Q: The target is the Death on curing protein from Carnobacteriaceae.

Target sequence: MIHYLTEKELVAINYTLIKQISPTEDFGVKDPSALKAVVAQPRQNTFGAELYPTIYDKAAILFEMIINKHCFYNGNKRTAVMGLYVFLRKNKIQLVVSNKEIADYSVHVAVQKGKHRLTNEEIAKWIEINSQKIK

Starting minibinder: SMTEEEEKEEEKKKEKLWKKVFELIKEFEKLKKEAKKQGKDKNNEDLAQLMFKLLIKLVMLLSGAFDEIEDAEEVVKEAYEVIKEIKEVLSQ

Predicted structure:
């Protein structure tokens, strides 16, 4: 059974990060429709098949959409990073990368535009090779 | 469906868990202050990584992103293990 993040959990992640790291910045949801879409996307089906069949495909689209849909006033990249760790942990997977490497990767995902945009398959692969299953 | 007694027992477990989480937040604040006091908050890569690991644990606990209290209690244990490592680095 796959465990998903809720809107409430993502909001709490954003709140916690702003309060602990950047308390002078505004926390909260800038675009409620975008947040709803981000939370729903990992479960999407087309023609009876999941668009994101593996846990890593689901993690990838969640991570990318939090970064690029700008659901929050502040901390979208940081919220995406923490959301990725939380989503994987709920599903007994530990992301094993340095703080610097995951921060740099989040920027890399964010700056690639148009035809240079990373595919979901590329992001999922990166997450998978940097992850370990938890016993 | 849970009985009324089961709901009360679950609520007591949640209250005990939240007390542990508040203690972890206090400890995190103390460690941040100590790292800054020692001048290690920006120039110690090992400490930065450990503080990041602890932050992940706190975010997970504060977001409420777990299905069972036992899963959250495991994360609390992991957080205290990270705290122990941080204190070892700060004692060097």
């Amino acid at each position: 059974m796959i465990h998903y993040l809720t809107e409430k959990e993502l909001v709490a992640i954003n709140y916690t990060l702003i309060k602990q790291i950047s308390p002078t910045e505004d926390f909260g949801v800038k675009d409620p429709s975008a947040l709803k879409a981000v939370v729903a996307q990992p479960r999407q089906n087309t023609f009876g098949a999941e668009l994101y069949p593996t846990i890593y495909d689901k993690a990838a689209i969640l991570f990318e959409m939090i970064i690029n849909k700008h659901c929050f006033y502040n901390g979208n990249k940081r919220t995406a990073v923490m959301g990725l760790y939380v989503f994987l942990r709920k599903n007994k997977i530990q992301l094993v990368v340095s703080n610097k490497e995951i921060a740099d990767y989040s920027v890399h995902v964010a700056v690639q535009k148009g035809k240079h945009r990373l595919t979901n398959e590329e992001i999922a692969k990166w997450i998978e090779i940097n992850s370990q299953k938890i016993k | 469906s849970m009985t009324e007694e089961e709901e009360k027992e679950e609520e007591k477990k949640k209250e005990k868990l939240w007390k542990k989480v508040f203690e972890l937040i206090k400890e995190f604040e103390k460690l941040k202050k100590e790292a800054k006091k020692q001048g290690k908050d920006k120039n110690n890569e090992d400490l930065a990584q450990l503080m990041f690991k602890l932050l992940i644990k706190l975010v997970m606990l504060l977001s409420g992103a777990f299905d069972e209290i036992e899963d959250a209690e495991e994360v609390v244990k992991e957080a205290y293990e990270v705290i122990k490592e941080i204190k070892e680095v700060l004692s060097q």

A: All structures and outcomes here come from comparing computed predictions, not from measurements.

Q: Binder Ile25 and Glu29, in helix 1, graze target Gln20. Would isoleucine 25 to methionine with glutamate 29 to glutamine hurt the binder's grip?

A: No, it is predicted to improve it, making this the running best. Met25 rests against Gln20, and Gln29 hydrogen-bonds to that residue's side chain and backbone. An amide can both donate and accept hydrogen bonds, which may help, though neither edit is isolated.

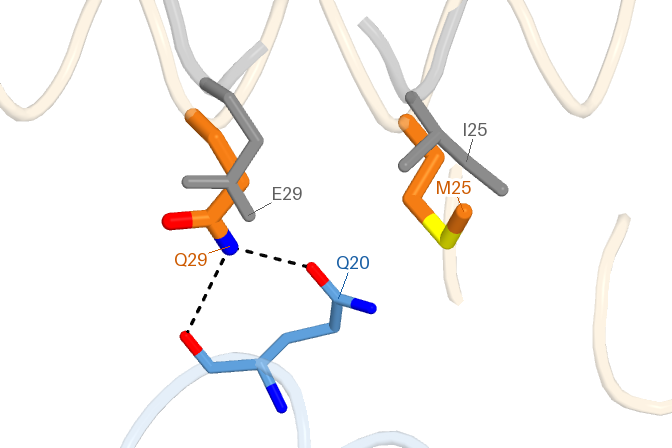
Isoleucine 25 to methionine and glutamate 29 to glutamine beside target Gln20, with old side chains gray, new ones orange and target residues blue. Throughout, dashed lines are the polar contacts of just the one model drawn; the text goes by what most predictions agree on, which may be fewer bonds.

Q: How do glutamine 49 to histidine, leucine 55 to phenylalanine, aspartate 67 to asparagine and glutamate 74 to leucine change affinity? The old residues meet target Ser98 and Asn99, Ile21 and Met82, His3, and, faintly, Arg89, respectively.

A: They probably leave it unchanged, so the running best stays. Phe55 also reaches target Leu17 and Gln20, but His49 loses the hydrogen bond to Asn99's backbone. Gains and losses may cancel.

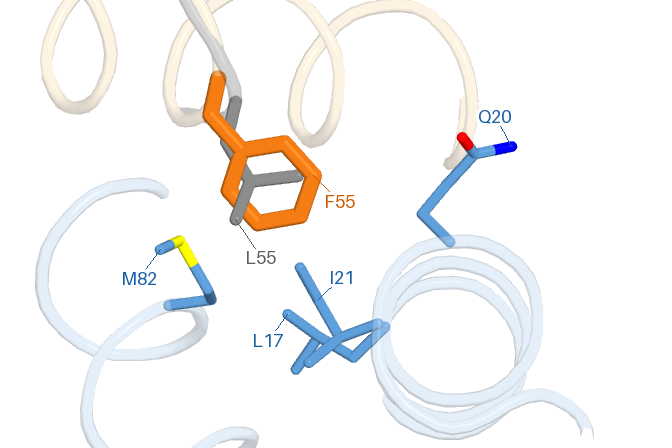
Leucine 55 to phenylalanine among target Leu17, Gln20, Ile21 and Met82.

Q: In helix 2, binder Ile56 contacts target Met82 and Tyr85, and Leu62 contacts target Thr16; the binder's loop residue Glu68 has no lasting partner. Would isoleucine 56 to threonine, leucine 62 to alanine and glutamate 68 to aspartate be a gain or a loss?

A: A predicted gain, and all are carried forward. Thr56 and Ala62 keep their partners, while binder Ala65's backbone gains a hydrogen bond to target Lys90. Smaller side chains may let the loop settle closer.

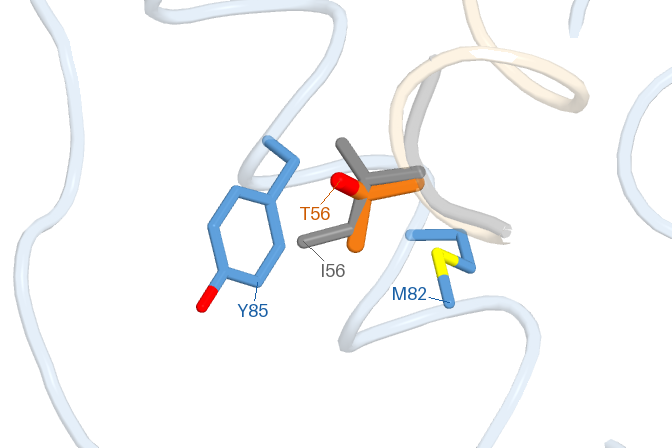
Isoleucine 56 to threonine beside target Met82 and Tyr85.

Q: Binder Asp46 is off the interface, and Lys57 lies near target Arg89. Tell me whether aspartate 46 to lysine with lysine 57 to asparagine gains or loses affinity.

A: Neither; predicted affinity is unchanged, and the edits are dropped. Asn57 removes a positive charge beside Arg89, so that repulsion apparently costs little.

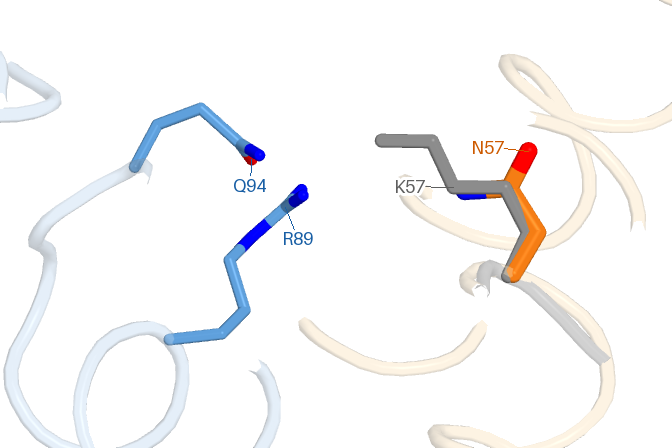
Lysine 57 to asparagine near target Arg89 and Gln94.

Q: Binder Phe28 lies against target Gln20 and Ile21, and Gln49 bonds to target Asn99's backbone. Is binding diminished by phenylalanine 28 to histidine with glutamine 49 to leucine?

A: Yes, predicted binding is greatly diminished. Both new residues only skim the target, and binder Gln29 and Lys32 lose their bonds to Gln20's backbone. Histidine is more polar than phenylalanine and leucine's side chain cannot hydrogen-bond, so either could be responsible.

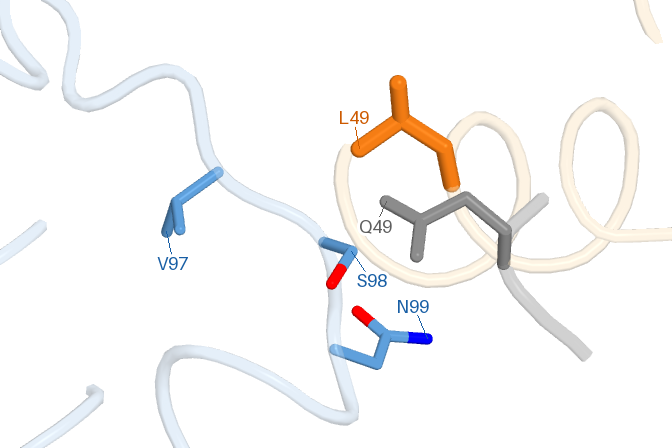
Glutamine 49 to leucine near target Val97, Ser98 and Asn99.

Q: Would glutamine 49 to glutamate, beside target Ser98 and Asn99, with lysine 57 to arginine, near target Arg89, hurt the grip?

A: No, predicted binding holds steady, and the running best stays. Glu49 keeps the backbone hydrogen bond, suggesting that an acceptor of this length suffices. Arg57 still faces a like charge.

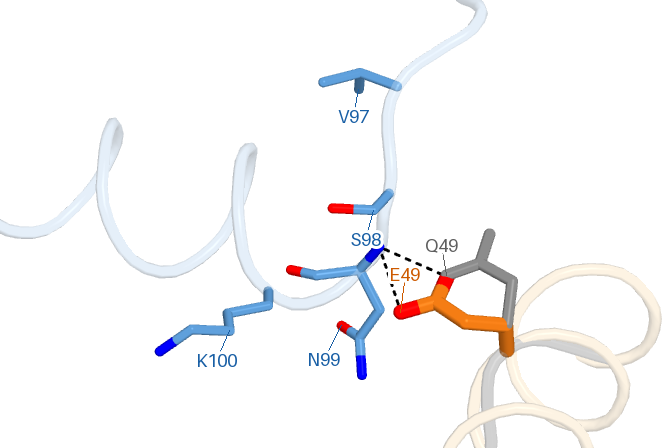
Glutamine 49 to glutamate near target Ser98, Asn99 and Lys100.

Q: Binder Gln29 and Gln49 hydrogen-bond to target Gln20 and Asn99, respectively. How do glutamine 29 to threonine and glutamine 49 to threonine change affinity?

A: They are predicted to lower it sharply. Thr29 only brushes Gln20, and Thr49 has no stable contact. Threonine is polar but probably too short to bridge these gaps, though the blame cannot be divided.

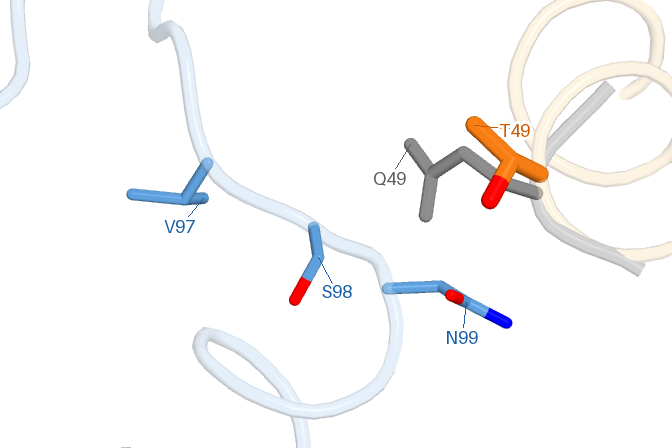
Glutamine 49 to threonine near target Val97, Ser98 and Asn99.

Q: Binder Thr56 meets target Met82 and Tyr85. Binder Phe66 leans on target Arg89, which Val75 grazes, and Glu85 is off the interface. Would threonine 56 to valine, phenylalanine 66 to isoleucine, valine 75 to isoleucine and glutamate 85 to lysine be a gain or a loss?

A: A computed gain, giving a new running best. Val56 keeps the same partners, Ile66 reaches target Lys90 as well as Arg89, and Ile75 settles against Arg89. Covering the hydrocarbon stems of these basic residues may explain it.

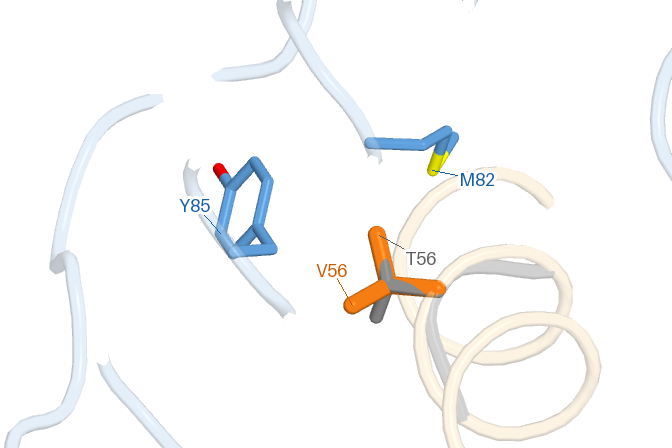
Threonine 56 to valine beside target Met82 and Tyr85.

Q: Binder Leu17 has no target partner, and Asp67 brushes target Lys90. Tell me whether leucine 17 to isoleucine with aspartate 67 to glutamate gains or loses affinity.

A: Neither, by prediction, so they are not kept. Glu67 forms a salt bridge with Lys90 but approaches target Glu9, and the repulsion may offset the attraction.

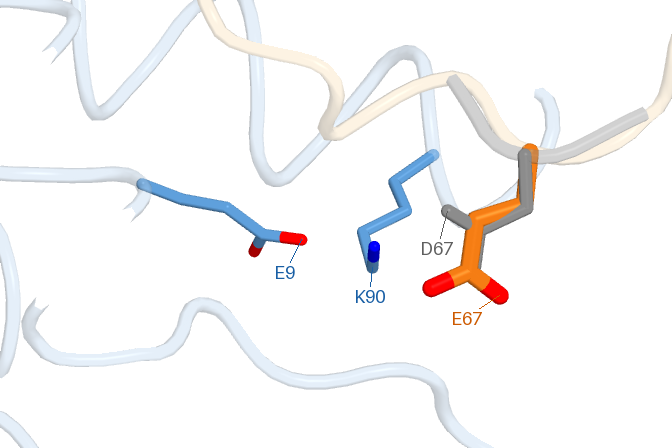
Aspartate 67 to glutamate near target Glu9 and Lys90.

Q: Is binding diminished by glutamate 15 to lysine, phenylalanine 22 to lysine and methionine 51 to leucine, all at positions without steady target contact?

A: No, modelled binding is undiminished, but no better, so the running best stands. The replacements also stay off the interface, which is probably why.

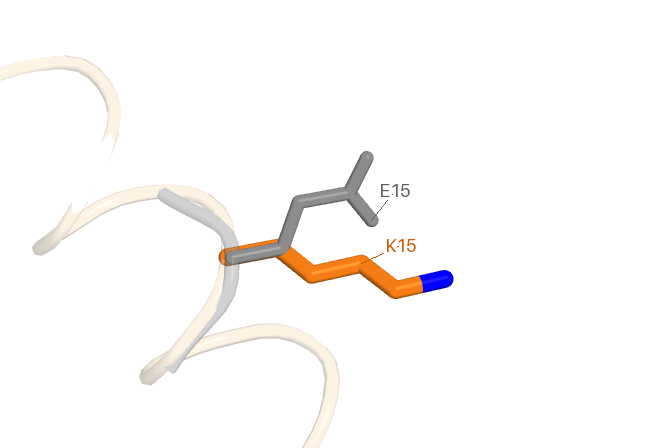
Glutamate 15 to lysine, with no target residue close enough to draw.

Q: Binder Val56 contacts target Met82 and Tyr85, while Glu7 and Leu58 lack target partners. Would glutamate 7 to lysine, valine 56 to threonine and leucine 58 to isoleucine hurt the grip?

A: No, binding is expected to hold steady, and nothing is carried forward. Ile58 skims target Thr16, and Thr56 keeps valine's contacts, probably because their shapes are similar.

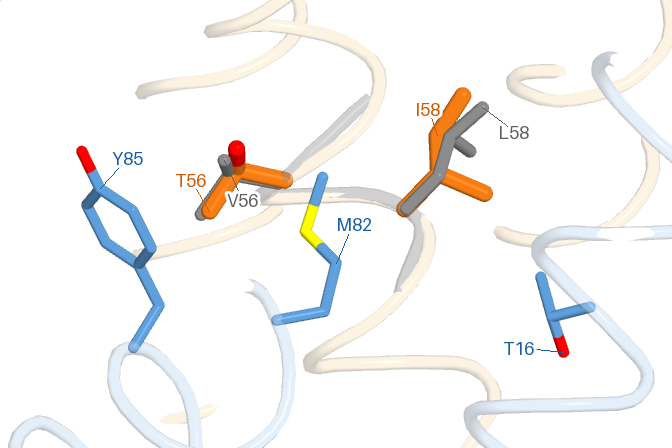
Valine 56 to threonine and leucine 58 to isoleucine near target Thr16, Met82 and Tyr85.

Q: How does tryptophan 18 to alanine, off the interface, change affinity when paired with valine 56 to threonine?

A: It probably leaves it unchanged, and the running best remains. Thr56 again meets target Met82 and Tyr85, and the large ring at binder position 18 seems dispensable for the interface.

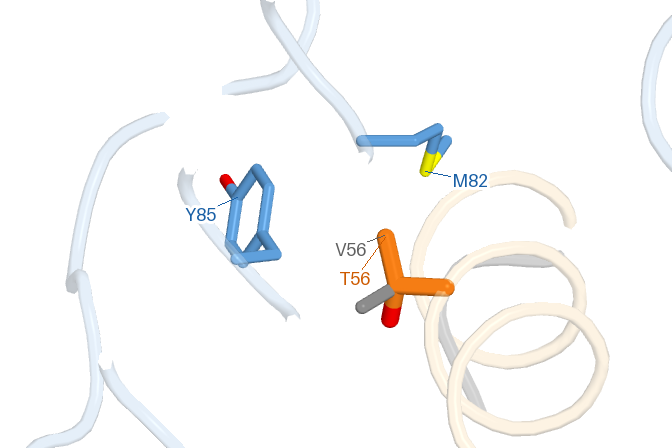
Valine 56 to threonine beside target Met82 and Tyr85.

Q: Neither binder Asn43, in a loop, nor Met51 steadily touches the target. Is binding diminished by asparagine 43 to threonine, methionine 51 to leucine and valine 56 to threonine?

A: Yes, severely, in the prediction. Thr56 leaves target Met82 and Tyr85 and grazes target Thr16, suggesting a shifted pose. The other edits are tolerated in earlier designs, so suspicion falls on Thr43 or the combination, but the contacts do not reveal why.

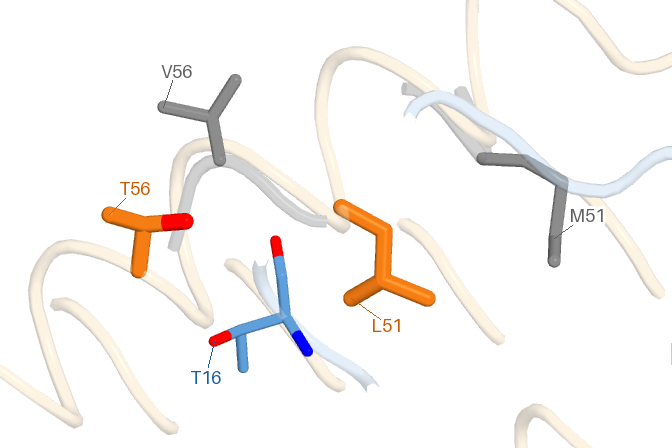
Valine 56 to threonine and methionine 51 to leucine with target Thr16, the earlier binder overlaid on this design's pose.

Q: Binder Met60 lies against target Tyr85, Val86 and Arg89, Ser63 meets target Ile13, and Asp71 forms a salt bridge with target Lys92. Would methionine 60 to tryptophan, serine 63 to valine and aspartate 71 to tryptophan be a gain or a loss?

A: A large predicted loss. Val63 adds contact with target Glu9, but Trp60 loses Tyr85, Trp71 forfeits the salt bridge, and binder Ala65 no longer bonds to target Lys90. The added bulk may push the loop away.

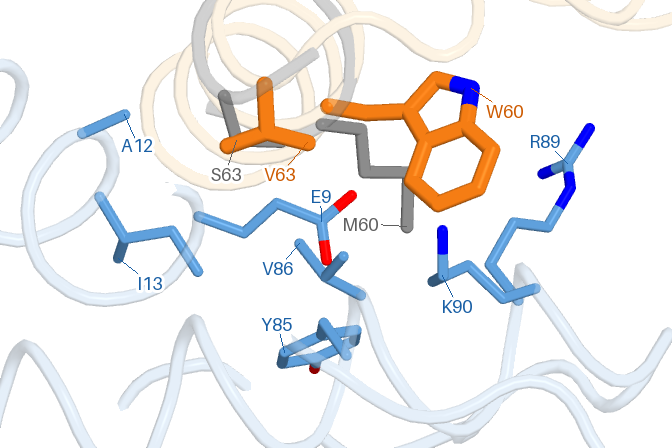
Methionine 60 to tryptophan and serine 63 to valine among target Glu9, Ile13, Tyr85, Val86 and Arg89.

Q: Binder Phe28 and Lys32 engage target Gln20, and Val59 nestles among target Ile13, Leu17 and Met82. Tell me whether a design with phenylalanine 28 to lysine, lysine 32 to phenylalanine and valine 59 to glutamate gains or loses affinity.

A: It loses much of its predicted affinity. Lys28 bonds to Gln20, but binder positions 29 and 32 no longer do. Glu59 bonds to target Thr16 yet puts a charge in a hydrophobic patch. Either disruption could be costly.

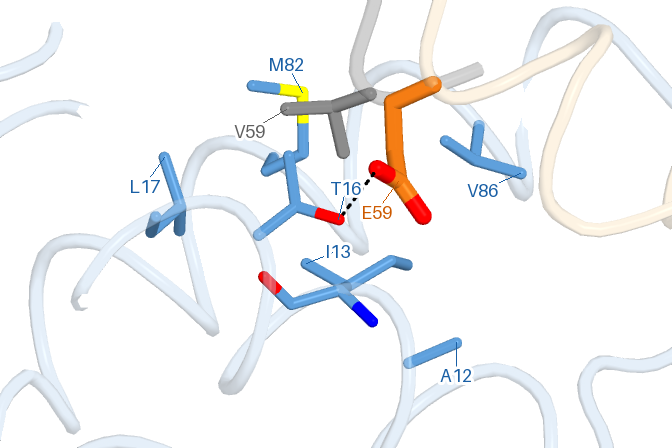
Valine 59 to glutamate among target Ile13, Thr16, Leu17 and Met82.

Q: Binder Leu58 has no stable target contact, and Asp67 skims target Lys90. Would leucine 58 to isoleucine with aspartate 67 to glutamate hurt the grip?

A: No, computed binding holds steady, and neither is kept. Ile58 brushes target Thr16, and Glu67 nears target Glu9, this time without a salt bridge, suggesting that these charge contacts matter little.

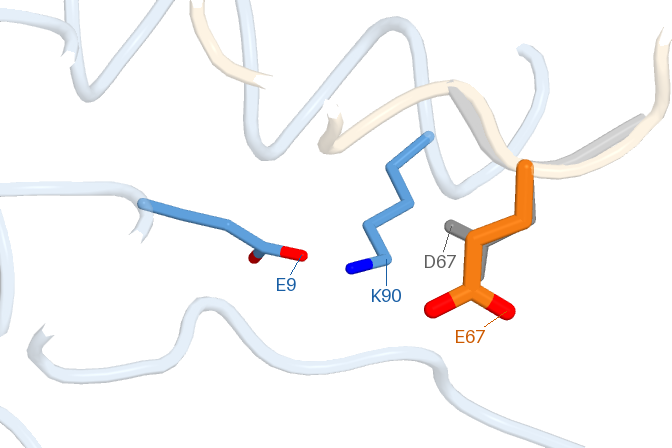
Aspartate 67 to glutamate beside target Glu9 and Lys90.

Q: How does valine 56 to threonine change affinity alongside tyrosine 80 to glutamate, at a helix 3 position off the interface?

A: It probably leaves it unchanged, so the running best stays. Thr56 retains target Met82 and Tyr85, and Glu80 finds no partner.

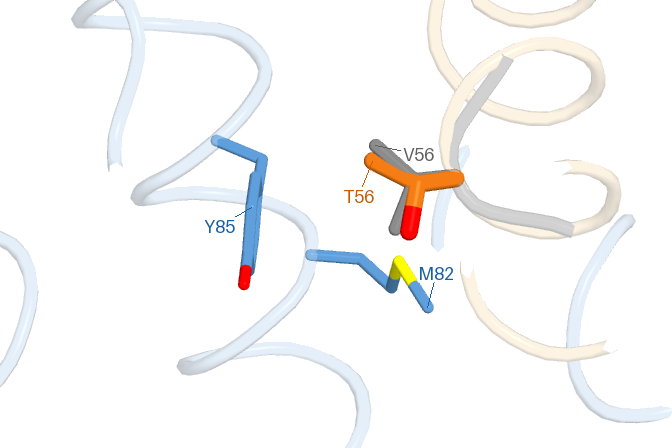
Valine 56 to threonine near target Met82 and Tyr85.

Q: Binder Glu4 and Leu17 lie outside the interface in helix 1. Would glutamate 4 to proline, leucine 17 to isoleucine and valine 56 to threonine be a gain or a loss?

A: Neither one is predicted, and they are dropped. Thr56 keeps its partners. Binder Asp71 switches from target Lys92 to Arg89 while binder Asp68 takes over Lys92, perhaps an even trade.

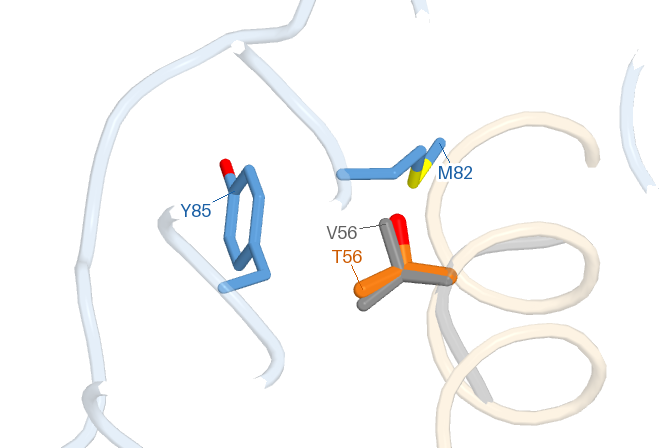
Valine 56 to threonine with target Met82 and Tyr85.

Q: Which design is best overall?

A: The eighth, predicted to bind far better than the start, with a confidently modelled interface. It carries Met25, Gln29, Val56, Ala62, Ile66, Asp68, Ile75 and Lys85.

Its sequence: SMTEEEEKEEEKKKEKLWKKVFELMKEFQKLKKEAKKQGKDKNNEDLAQLMFKLLVKLVMLASGAIDDIEDAEEIVKEAYEVIKKIKEVLSQ

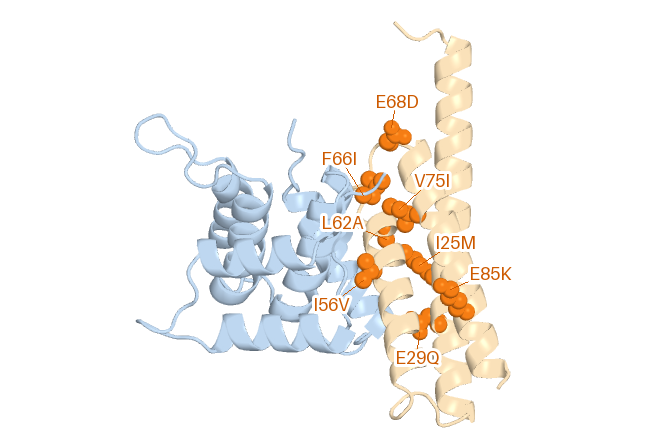
The whole final complex, target pale blue and binder pale orange, with side chains that differ from the start as orange spheres.

Q: What does this target want from a binder?

A: The predictions favor a hydrophobic helix 2 face, with binder Phe52, Leu55, Val59 and Met60 covering the patch around target Ile13, Leu17, Met82 and Tyr85. Valine or threonine suits position 56, and small residues fit at 62 and 63.

Around that core, they favor binder Phe28, Gln29 and Lys32 gathered at target Gln20, and glutamine or glutamate at 49 reaching target Asn99's backbone. Binder Ile66 and Ile75 flank target Arg89, while binder Glu78 and Asp71 pair with target Arg89 and Lys92.

Although the evidence comes from combined edits, the predictions argue against charge at binder position 59, polar replacements at 28, short side chains at 29 and 49, tryptophans at 60 and 71, and possibly altering Asn43.